A leucine on one of the target's strands lay at the heart of this site, within reach of both helices of the starting binder. The target was a single-stranded DNA-binding protein from a Bacteroidales bacterium, and the binder was a 65-residue miniprotein.

Target sequence: MKTQEKNNEKMLNEVENGQVEEFSEDLCLDENAFAEKLAGIISEQRSVNMLLLKGFIASDVQVFNYGTWEKYSFTLGVSERKWNGANFEYYNQYLPITLNGVLADIVGKQYKKGNEIIVLATIHRRVKEIDGKRRAFYDIKANDLYAVNKSQSAKVA

Starting binder sequence: SESKEAILRAAFAAMLDNVDQVFDALARDGAESAEEREQLRQMLKRQNRANKGAFLRILREREAS

The two are predicted to dock like this:
Amino acid sequence: MKTQEKNNEKMLNEVENGQVEEFSEDLCLDENAFAEKLAGIISEQRSVNMLLLKGFIASDVQVFNYGTWEKYSFTLGVSERKWNGANFEYYNQYLPITLNGVLADIVGKQYKKGNEIIVLATIHRRVKEIDGKRRAFYDIKANDLYAVNKSQSAKVA
Amino acid sequence: SESKEAILRAAFAAMLDNVDQVFDALARDGAESAEEREQLRQMLKRQNRANKGAFLRILREREAS
Repeated sequence: MKTQEKNNEKMLNEVENGQVEEFSEDLCLDENAFAEKLAGIISEQRSVNMLLLKGFIASDVQVFNYGTWEKYSFTLGVSERKWNGANFEYYNQYLPITLNGVLADIVGKQYKKGNEIIVLATIHRRVKEIDGKRRAFYDIKANDLYAVNKSQSAKVA
Repeated sequence: SESKEAILRAAFAAMLDNVDQVFDALARDGAESAEEREQLRQMLKRQNRANKGAFLRILREREAS
């Protein structure tokens, strides 16, 4: 558990200077089909756990072994512009994205560092005790991946 | 159509609420710095707003053609 947390922090620190991206003007999704998917989720009587993220691939796919199962992950870089009182400054935030084996294969074989990607994900809170203190961590798990360009692209997964 | 736009607006509003619900739960656990948590929350909300704008623009452009 401490190893996973340390590995995640190291992974985030290793991708310091990802490509800066302007605010996107286009998505490579069938927006009608996607809107219908979202409406189905919203009409359920349970809470919605959904994130739509756009960024760039900032790492290779990494594998973490936990005995009887494996976790796949890559780092998604998100570039943002922030006013500092005098100038706009660009910042990258780096998010570890958990992948299943199918999505890990897609990222590892069909994408390269710097490629833009859209991720439809869920976010999960996990709580551990470390040195007698509670620590909560987030885990962002990809459900679907989409290409980013102006062409009509099929859903990657 | 107006019904497709209404669906998208509702969906992105619900996803925005989801971000706040998740981060309120994280804050209750007290496990990470409030500054780091708030930065991530606001980044995710900005992503949500940007994606909403992109989808609405694409939908409107196709309906206008």

All structures and effects described here were computed, and none was confirmed by experiment. Each design was made from the running best and compared with it.

Tryptophan in place of Asn51, in the binder's second helix, produced tighter predicted binding than the starting sequence. The asparagine had touched the target's Leu52 and hydrogen-bonded to its backbone. Tryptophan kept both interactions and also reached the target's Phe23 and Ile118, suggesting that its broad ring covered hydrophobic surface the small amide could not. This design became the running best.

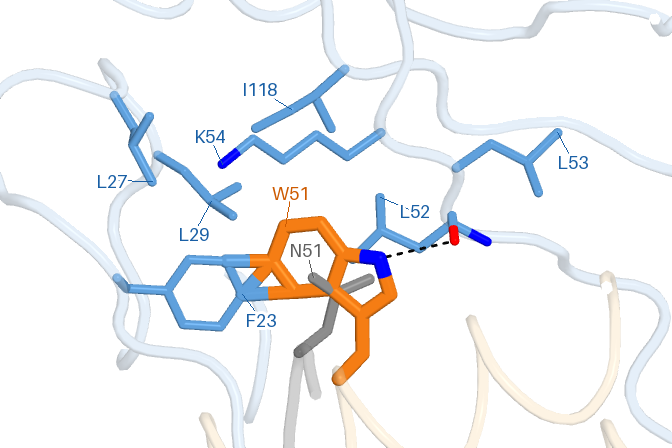
Tryptophan (orange) in place of Asn51 (gray), with target residues including Phe23, Leu52 and Ile118 in blue. These views use one predicted model apiece and draw its polar contacts as dashes; the text follows the consensus of the predictions, so the two can differ.

Carrying aspartate in place of Asn18, the binder was predicted to be weaker than the running best. This first-helix asparagine had rested against the target's Asn49 and hydrogen-bonded to it, whereas aspartate only grazed Val48 and Asn49. A carboxylate lacks the amide's hydrogen-bond donor, which may explain the loss.

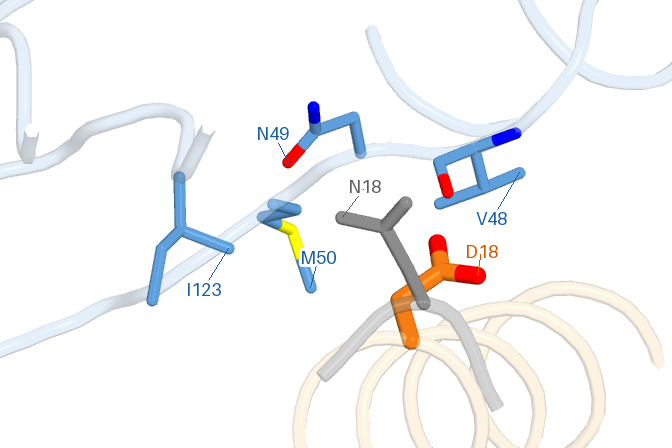
Aspartate in place of Asn18, near the target's Val48, Asn49 and Met50.

Where alanine in place of Gly30 was combined with serine in place of Ala54, predicted affinity climbed. Position 30, in the binder's loop, stayed at the fringe of the interface near the target's Ala136. In the second helix, serine exchanged a nonpolar contact with the target's Phe23 for a hydrogen bond to its backbone. That bond was a plausible contributor, but neither mutation was tested alone, and both were carried forward.

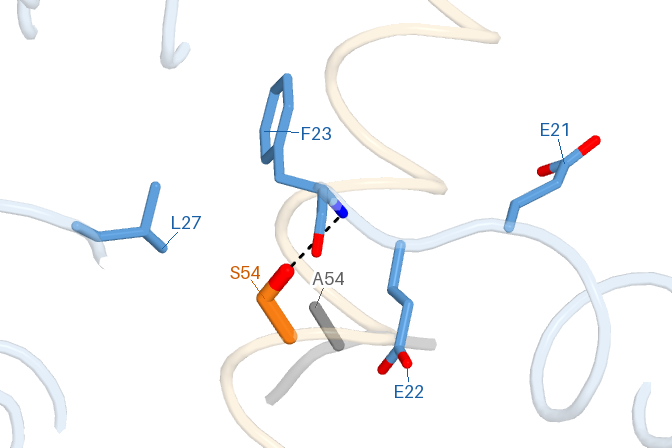
Serine in place of Ala54, beside the target's Glu22, Phe23 and Leu27.

With valine in place of Ala50 and leucine in place of Phe55, the binder was expected to bind worse than the running best. Valine added the target's Glu21 to existing contacts with Glu22 and Phe23. The binder's Phe55 had lain against the target's Leu29, Glu31, Phe34 and Leu52, of which leucine retained only Phe34. The shrunken contact was the likelier cause, although the pairing left this uncertain.

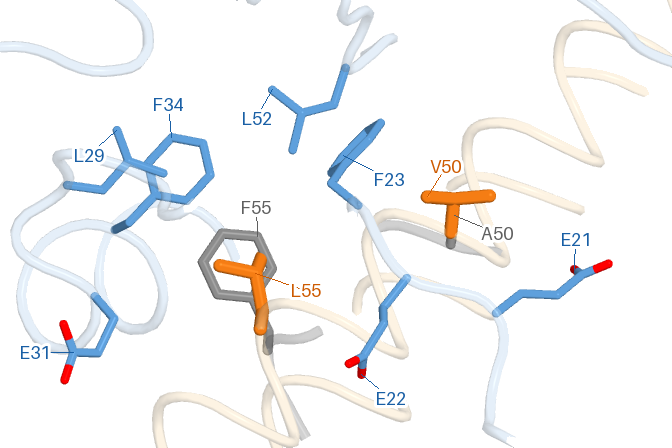
Valine in place of Ala50 and leucine in place of Phe55, with the target's Glu22, Phe23, Phe34 and Leu52.

Once threonine was put in place of Phe55, the modelled binder gripped the target far more loosely. The short, polar side chain made no lasting contact with the target. This mutation stood alone, and it implied that the largely hydrophobic patch around the target's Phe34 needed a bulky nonpolar partner.

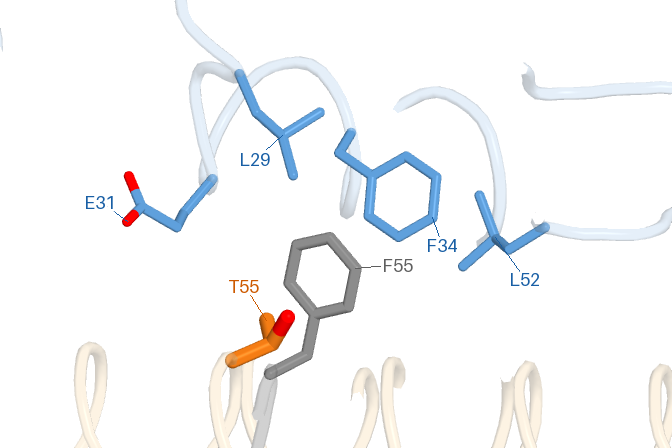
Threonine in place of Phe55, facing the target's Leu29, Glu31, Phe34 and Leu52.

Arginine in place of Ala50 gave predicted binding roughly equivalent to that of the running best. It preserved the contacts with the target's Glu22 and Phe23 and formed a salt bridge with Glu21. Charge pairing on an acidic loop may only have repaid the cost of displacing water and ordering a long side chain. Alanine was retained.

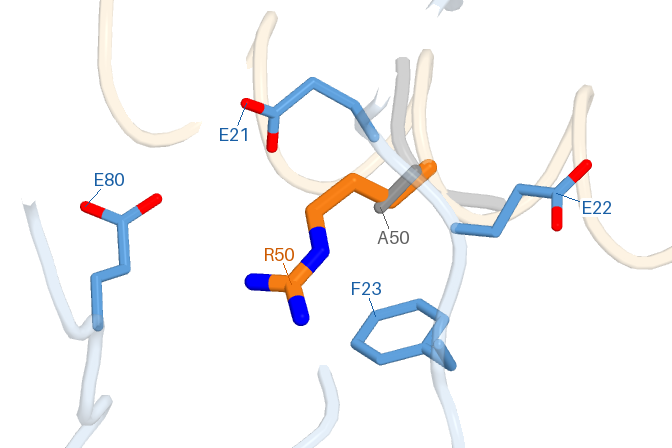
Arginine in place of Ala50, alongside the target's Glu21, Glu22 and Phe23.

Carrying glutamate in place of Asp29, the binder was predicted to be much weaker. Both acids formed salt bridges from the binder's loop to the target's Arg125 and Arg134. With glutamate, however, the backbone hydrogen bond to the target's Ala136 disappeared, as did that from the binder's Ala25 to Arg125. The extra methylene probably allowed the charges to pair only at the expense of backbone fit.

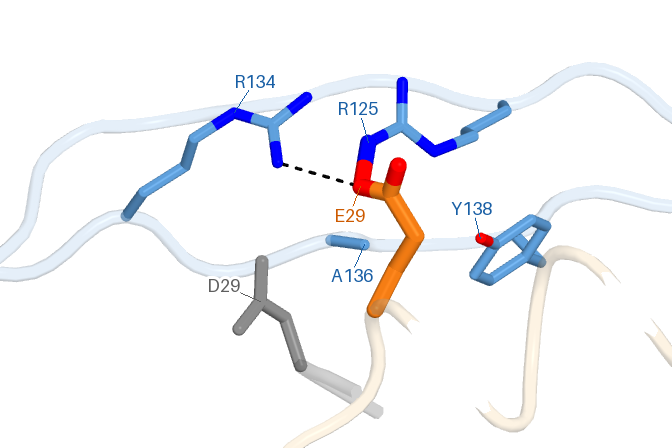
Glutamate in place of Asp29, with the target's Arg125, Arg134 and Ala136.

Where valine stood in place of Arg46, computed affinity fell steeply. The arginine had reached from the second helix to form a salt bridge with the target's Glu80, which a short, neutral side chain could not do. The variant could not be placed reliably on the target, so its contacts were unknown.

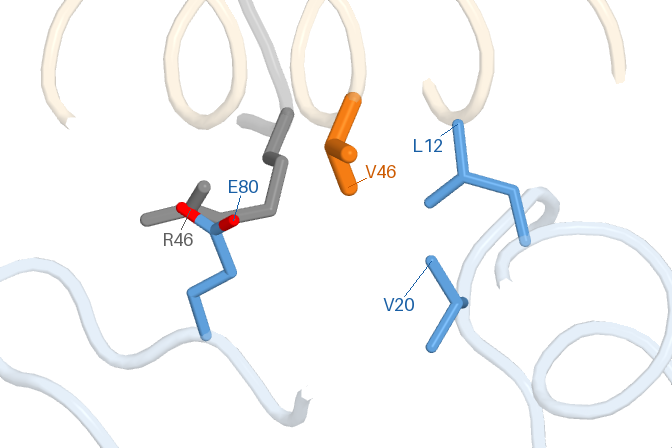
Valine in place of Arg46, with the target's Leu12, Val20 and Glu80.

With asparagine in place of Phe12 and histidine in place of Arg62, the binder was expected to bind far worse. Its Phe12 had touched the target's Leu38, and its Arg62 had hydrogen-bonded to the target's Asn32. No dependable arrangement of the complex emerged, and the loss could have come from removing the hydrophobic ring, shortening the polar side chain, or both.

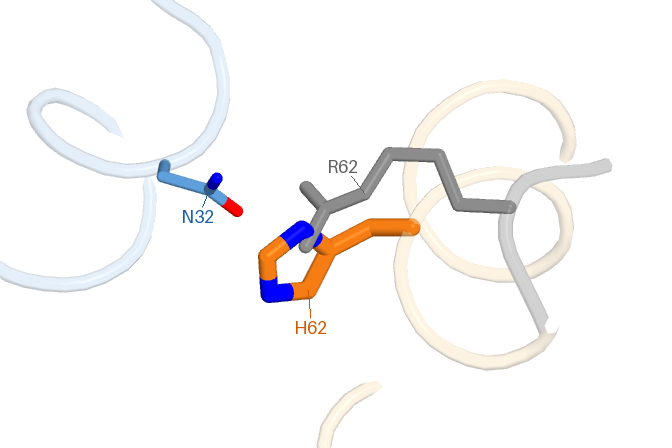
Histidine in place of Arg62 near the target's Asn32, with the variant laid onto the earlier design's pose.

Once methionine in place of Arg46 was paired with alanine in place of Arg57, the predicted grip became much looser. These arginines had formed salt bridges with the target's Glu80 and Glu22, respectively, and without them the binder's position was uncertain. The result agreed with a need for positive charge at position 46, but did not establish a separate role for Arg57.

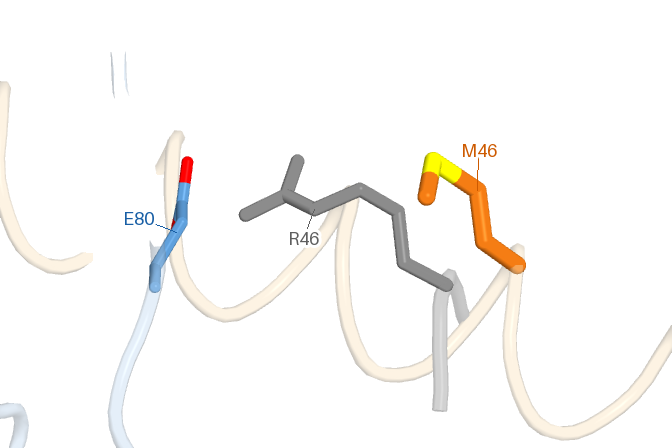
Methionine in place of Arg46, opposite the target's Glu80.

Asparagine in place of Trp51, a return to the starting residue, produced far looser predicted binding. In the running best, the ring lay among the target's Phe23, Leu27, Leu29, Leu52 and Ile118. Asparagine kept only the contact and backbone hydrogen bond with Leu52, and the binder shifted on the target. Since that bond survived, the tryptophan's value appeared to lie in filling the hydrophobic pocket.

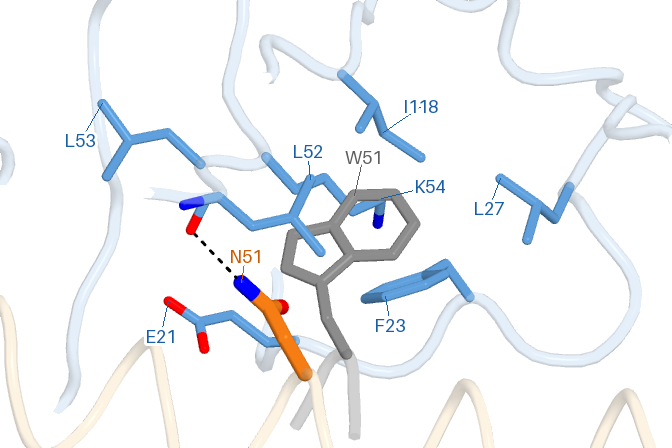
Asparagine in place of Trp51, among the target's Phe23, Leu27, Leu52 and Ile118.

Carrying isoleucine in place of Met15, the binder was predicted to differ little from the running best. The branched side chain stayed against the target's Met50 but no longer reached Val48. This first-helix position seemed to tolerate a change of hydrophobic shape, and methionine was kept.

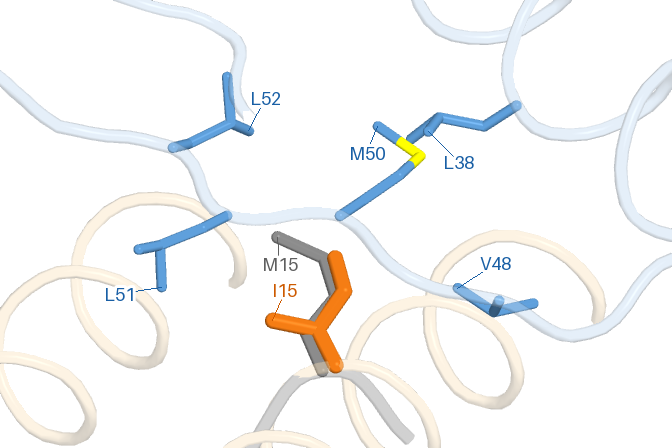
Isoleucine in place of Met15, near the target's Val48 and Met50.

Where arginine in place of Met43 accompanied histidine in place of Phe55, predicted affinity dropped sharply, and the binder found no well-defined position. Its Met43 had nestled against the target's Val78, Glu80, Gln93 and Leu95, while Phe55 had covered the patch around the target's Phe34. Both mutations put polar groups against nonpolar surface, so either could have been responsible.

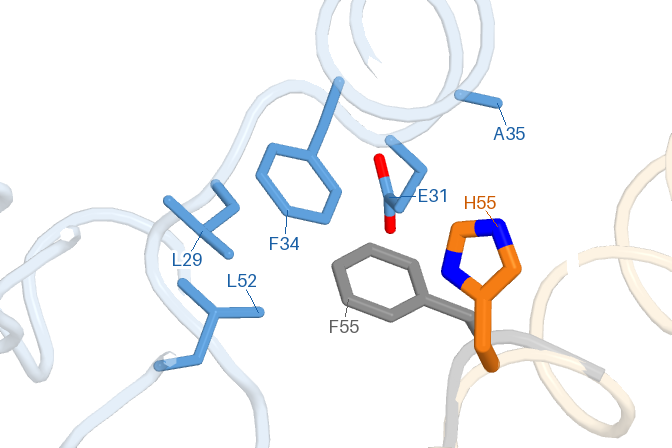
Histidine in place of Phe55 by the target's Leu29, Phe34 and Leu52, with the variant laid onto the earlier design's pose.

With threonine in place of Asn48, the binder was expected to bind better than the running best. This second-helix asparagine had touched the target's Leu51 and hydrogen-bonded to the backbone of Leu52, whereas threonine merely brushed Leu51. The contacts did not explain the gain. The mutation was carried forward into the new running best.

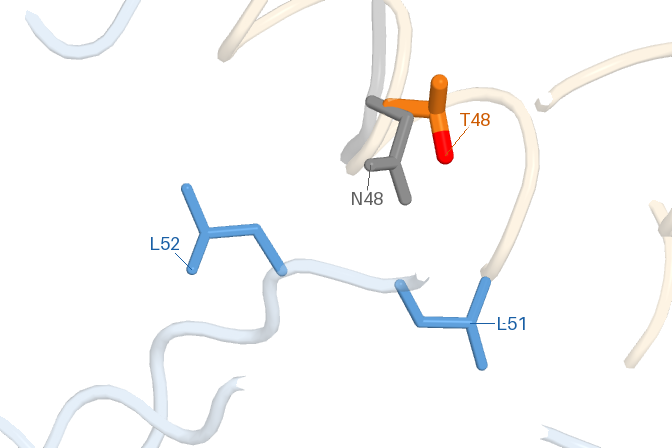
Threonine in place of Asn48, beside the target's Leu51 and Leu52.

Once tyrosine in place of Phe23 and methionine in place of Ala30 were introduced, the modelled binder held the target far more loosely. Tyrosine kept the contact with the target's Ile123, added Leu51 and hydrogen-bonded to the backbone of Met50. Methionine met the target's Leu95 and Pro96, where alanine had only skimmed Ala136. The binder also shifted, losing hydrogen bonds to the target's Asn49 and Arg125, so the new contacts may have come at the cost of overall fit. Neither mutation could be singled out.

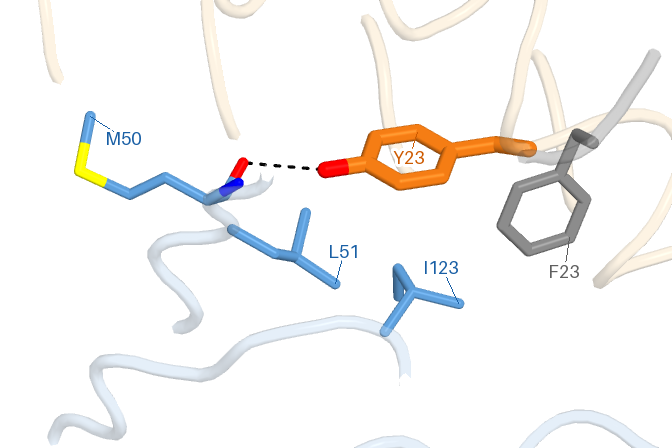
Tyrosine in place of the binder's Phe23, with the target's Met50, Leu51 and Ile123.

Valine in place of Leu44 resulted in much looser predicted binding. Leucine had extended from the second helix to the target's Leu51, but valine hardly reached Leu51 or Leu53. Hydrophobicity alone was apparently insufficient, and valine's shorter reach and poorer helix propensity may both have mattered.

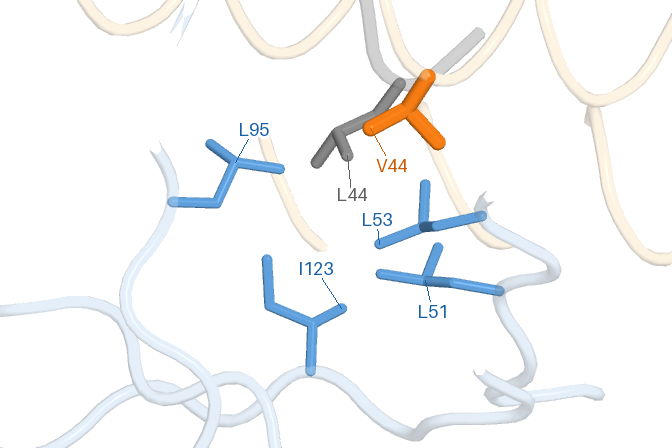
Valine in place of Leu44, facing the target's Leu51, Leu53 and Leu95.

Carrying glutamine in place of Trp51, the binder was predicted to be far weaker. Glutamine touched only the target's Leu52, giving up the rest of the pocket along with the backbone hydrogen bond. Like asparagine, this longer amide seemed unable to substitute for a broad aromatic surface.

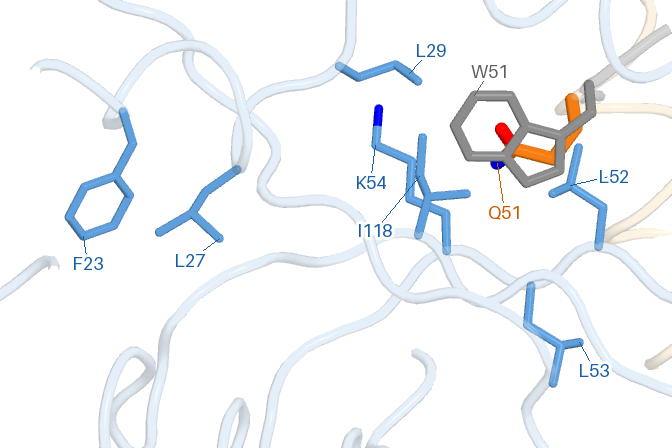
Glutamine in place of Trp51, among the target's Phe23, Leu27, Leu29, Leu52 and Ile118.

Where leucine was put in place of Ala50, computed affinity was essentially preserved. Alanine had touched the target's Phe23, and leucine spread further to Glu21 and Glu22. As with arginine, the added contact brought no clear benefit, suggesting a permissive position at the interface rim. The running best was unchanged.

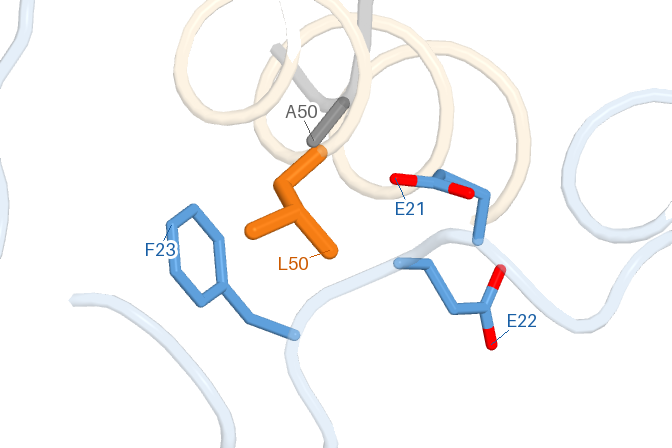
Leucine in place of Ala50, alongside the target's Glu21, Glu22 and Phe23.

With serine in place of Ala11 and glutamine in place of Leu26, the binder was expected to bind much like the running best. Serine kept the target's Leu38 but lost Ile42. Glutamine only grazed the target's Arg125, whereas leucine had lain against Arg125, Ala136, Phe137 and Tyr138. New contacts from the binder's Val22 and Phe23 to the target's Tyr138 may have compensated. Neither mutation was kept.

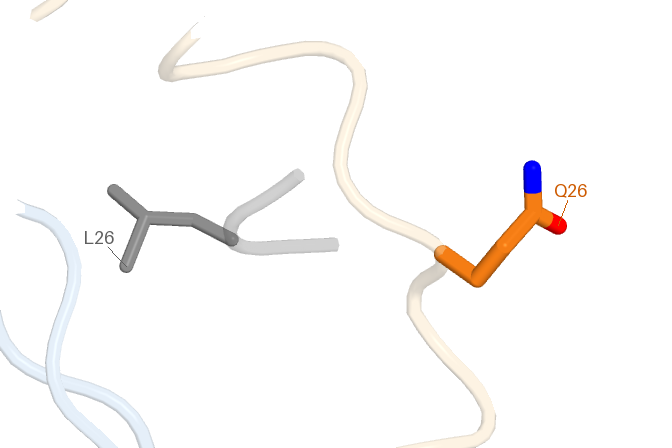
Glutamine in place of Leu26, with the old binder laid onto the new pose and no target residue close enough to be drawn.

The best design overall was the one that introduced Thr48, and it also carried Ala30, Trp51 and Ser54. It was predicted to bind far better than the starting binder, with a confidently modelled interface.

Final binder sequence: SESKEAILRAAFAAMLDNVDQVFDALARDAAESAEEREQLRQMLKRQTRAWKGSFLRILREREAS

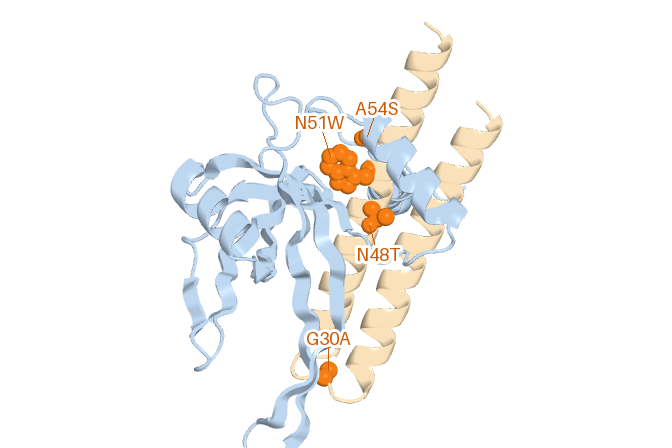
The final complex, with the target in pale blue, the binder in pale orange and side chains that differ from the start as orange spheres.

The predictions favored a binder that covered the target's hydrophobic surface around Leu51 and Leu52 with large side chains from its second helix. Tryptophan at binder position 51 filled the pocket lined by the target's Phe23, Leu27, Leu29, Leu52 and Ile118, phenylalanine at 55 covered the patch around Phe34, and leucine at 44 reached Leu51. Smaller or more polar replacements at these positions were disfavored.

Around that core, the predictions favored arginine at binder position 46 for the target's Glu80, aspartate rather than glutamate at 29 for Arg125 and Arg134, and asparagine rather than aspartate at 18 for Asn49. Threonine was preferred at binder position 48 for reasons that remained unclear, and Ala30 and Ser54 were supported only as a pair. Binder positions 15 and 50, and 11 and 26 together, tolerated the changes tried, while Phe12, Phe23, Met43, Arg57 and Arg62 were altered only in unfavorable pairs and were best left alone. On this evidence, the changes to avoid were those that emptied the hydrophobic pockets, removed the charge facing the target's Glu80, or disturbed the backbone hydrogen bonds around the binder's loop.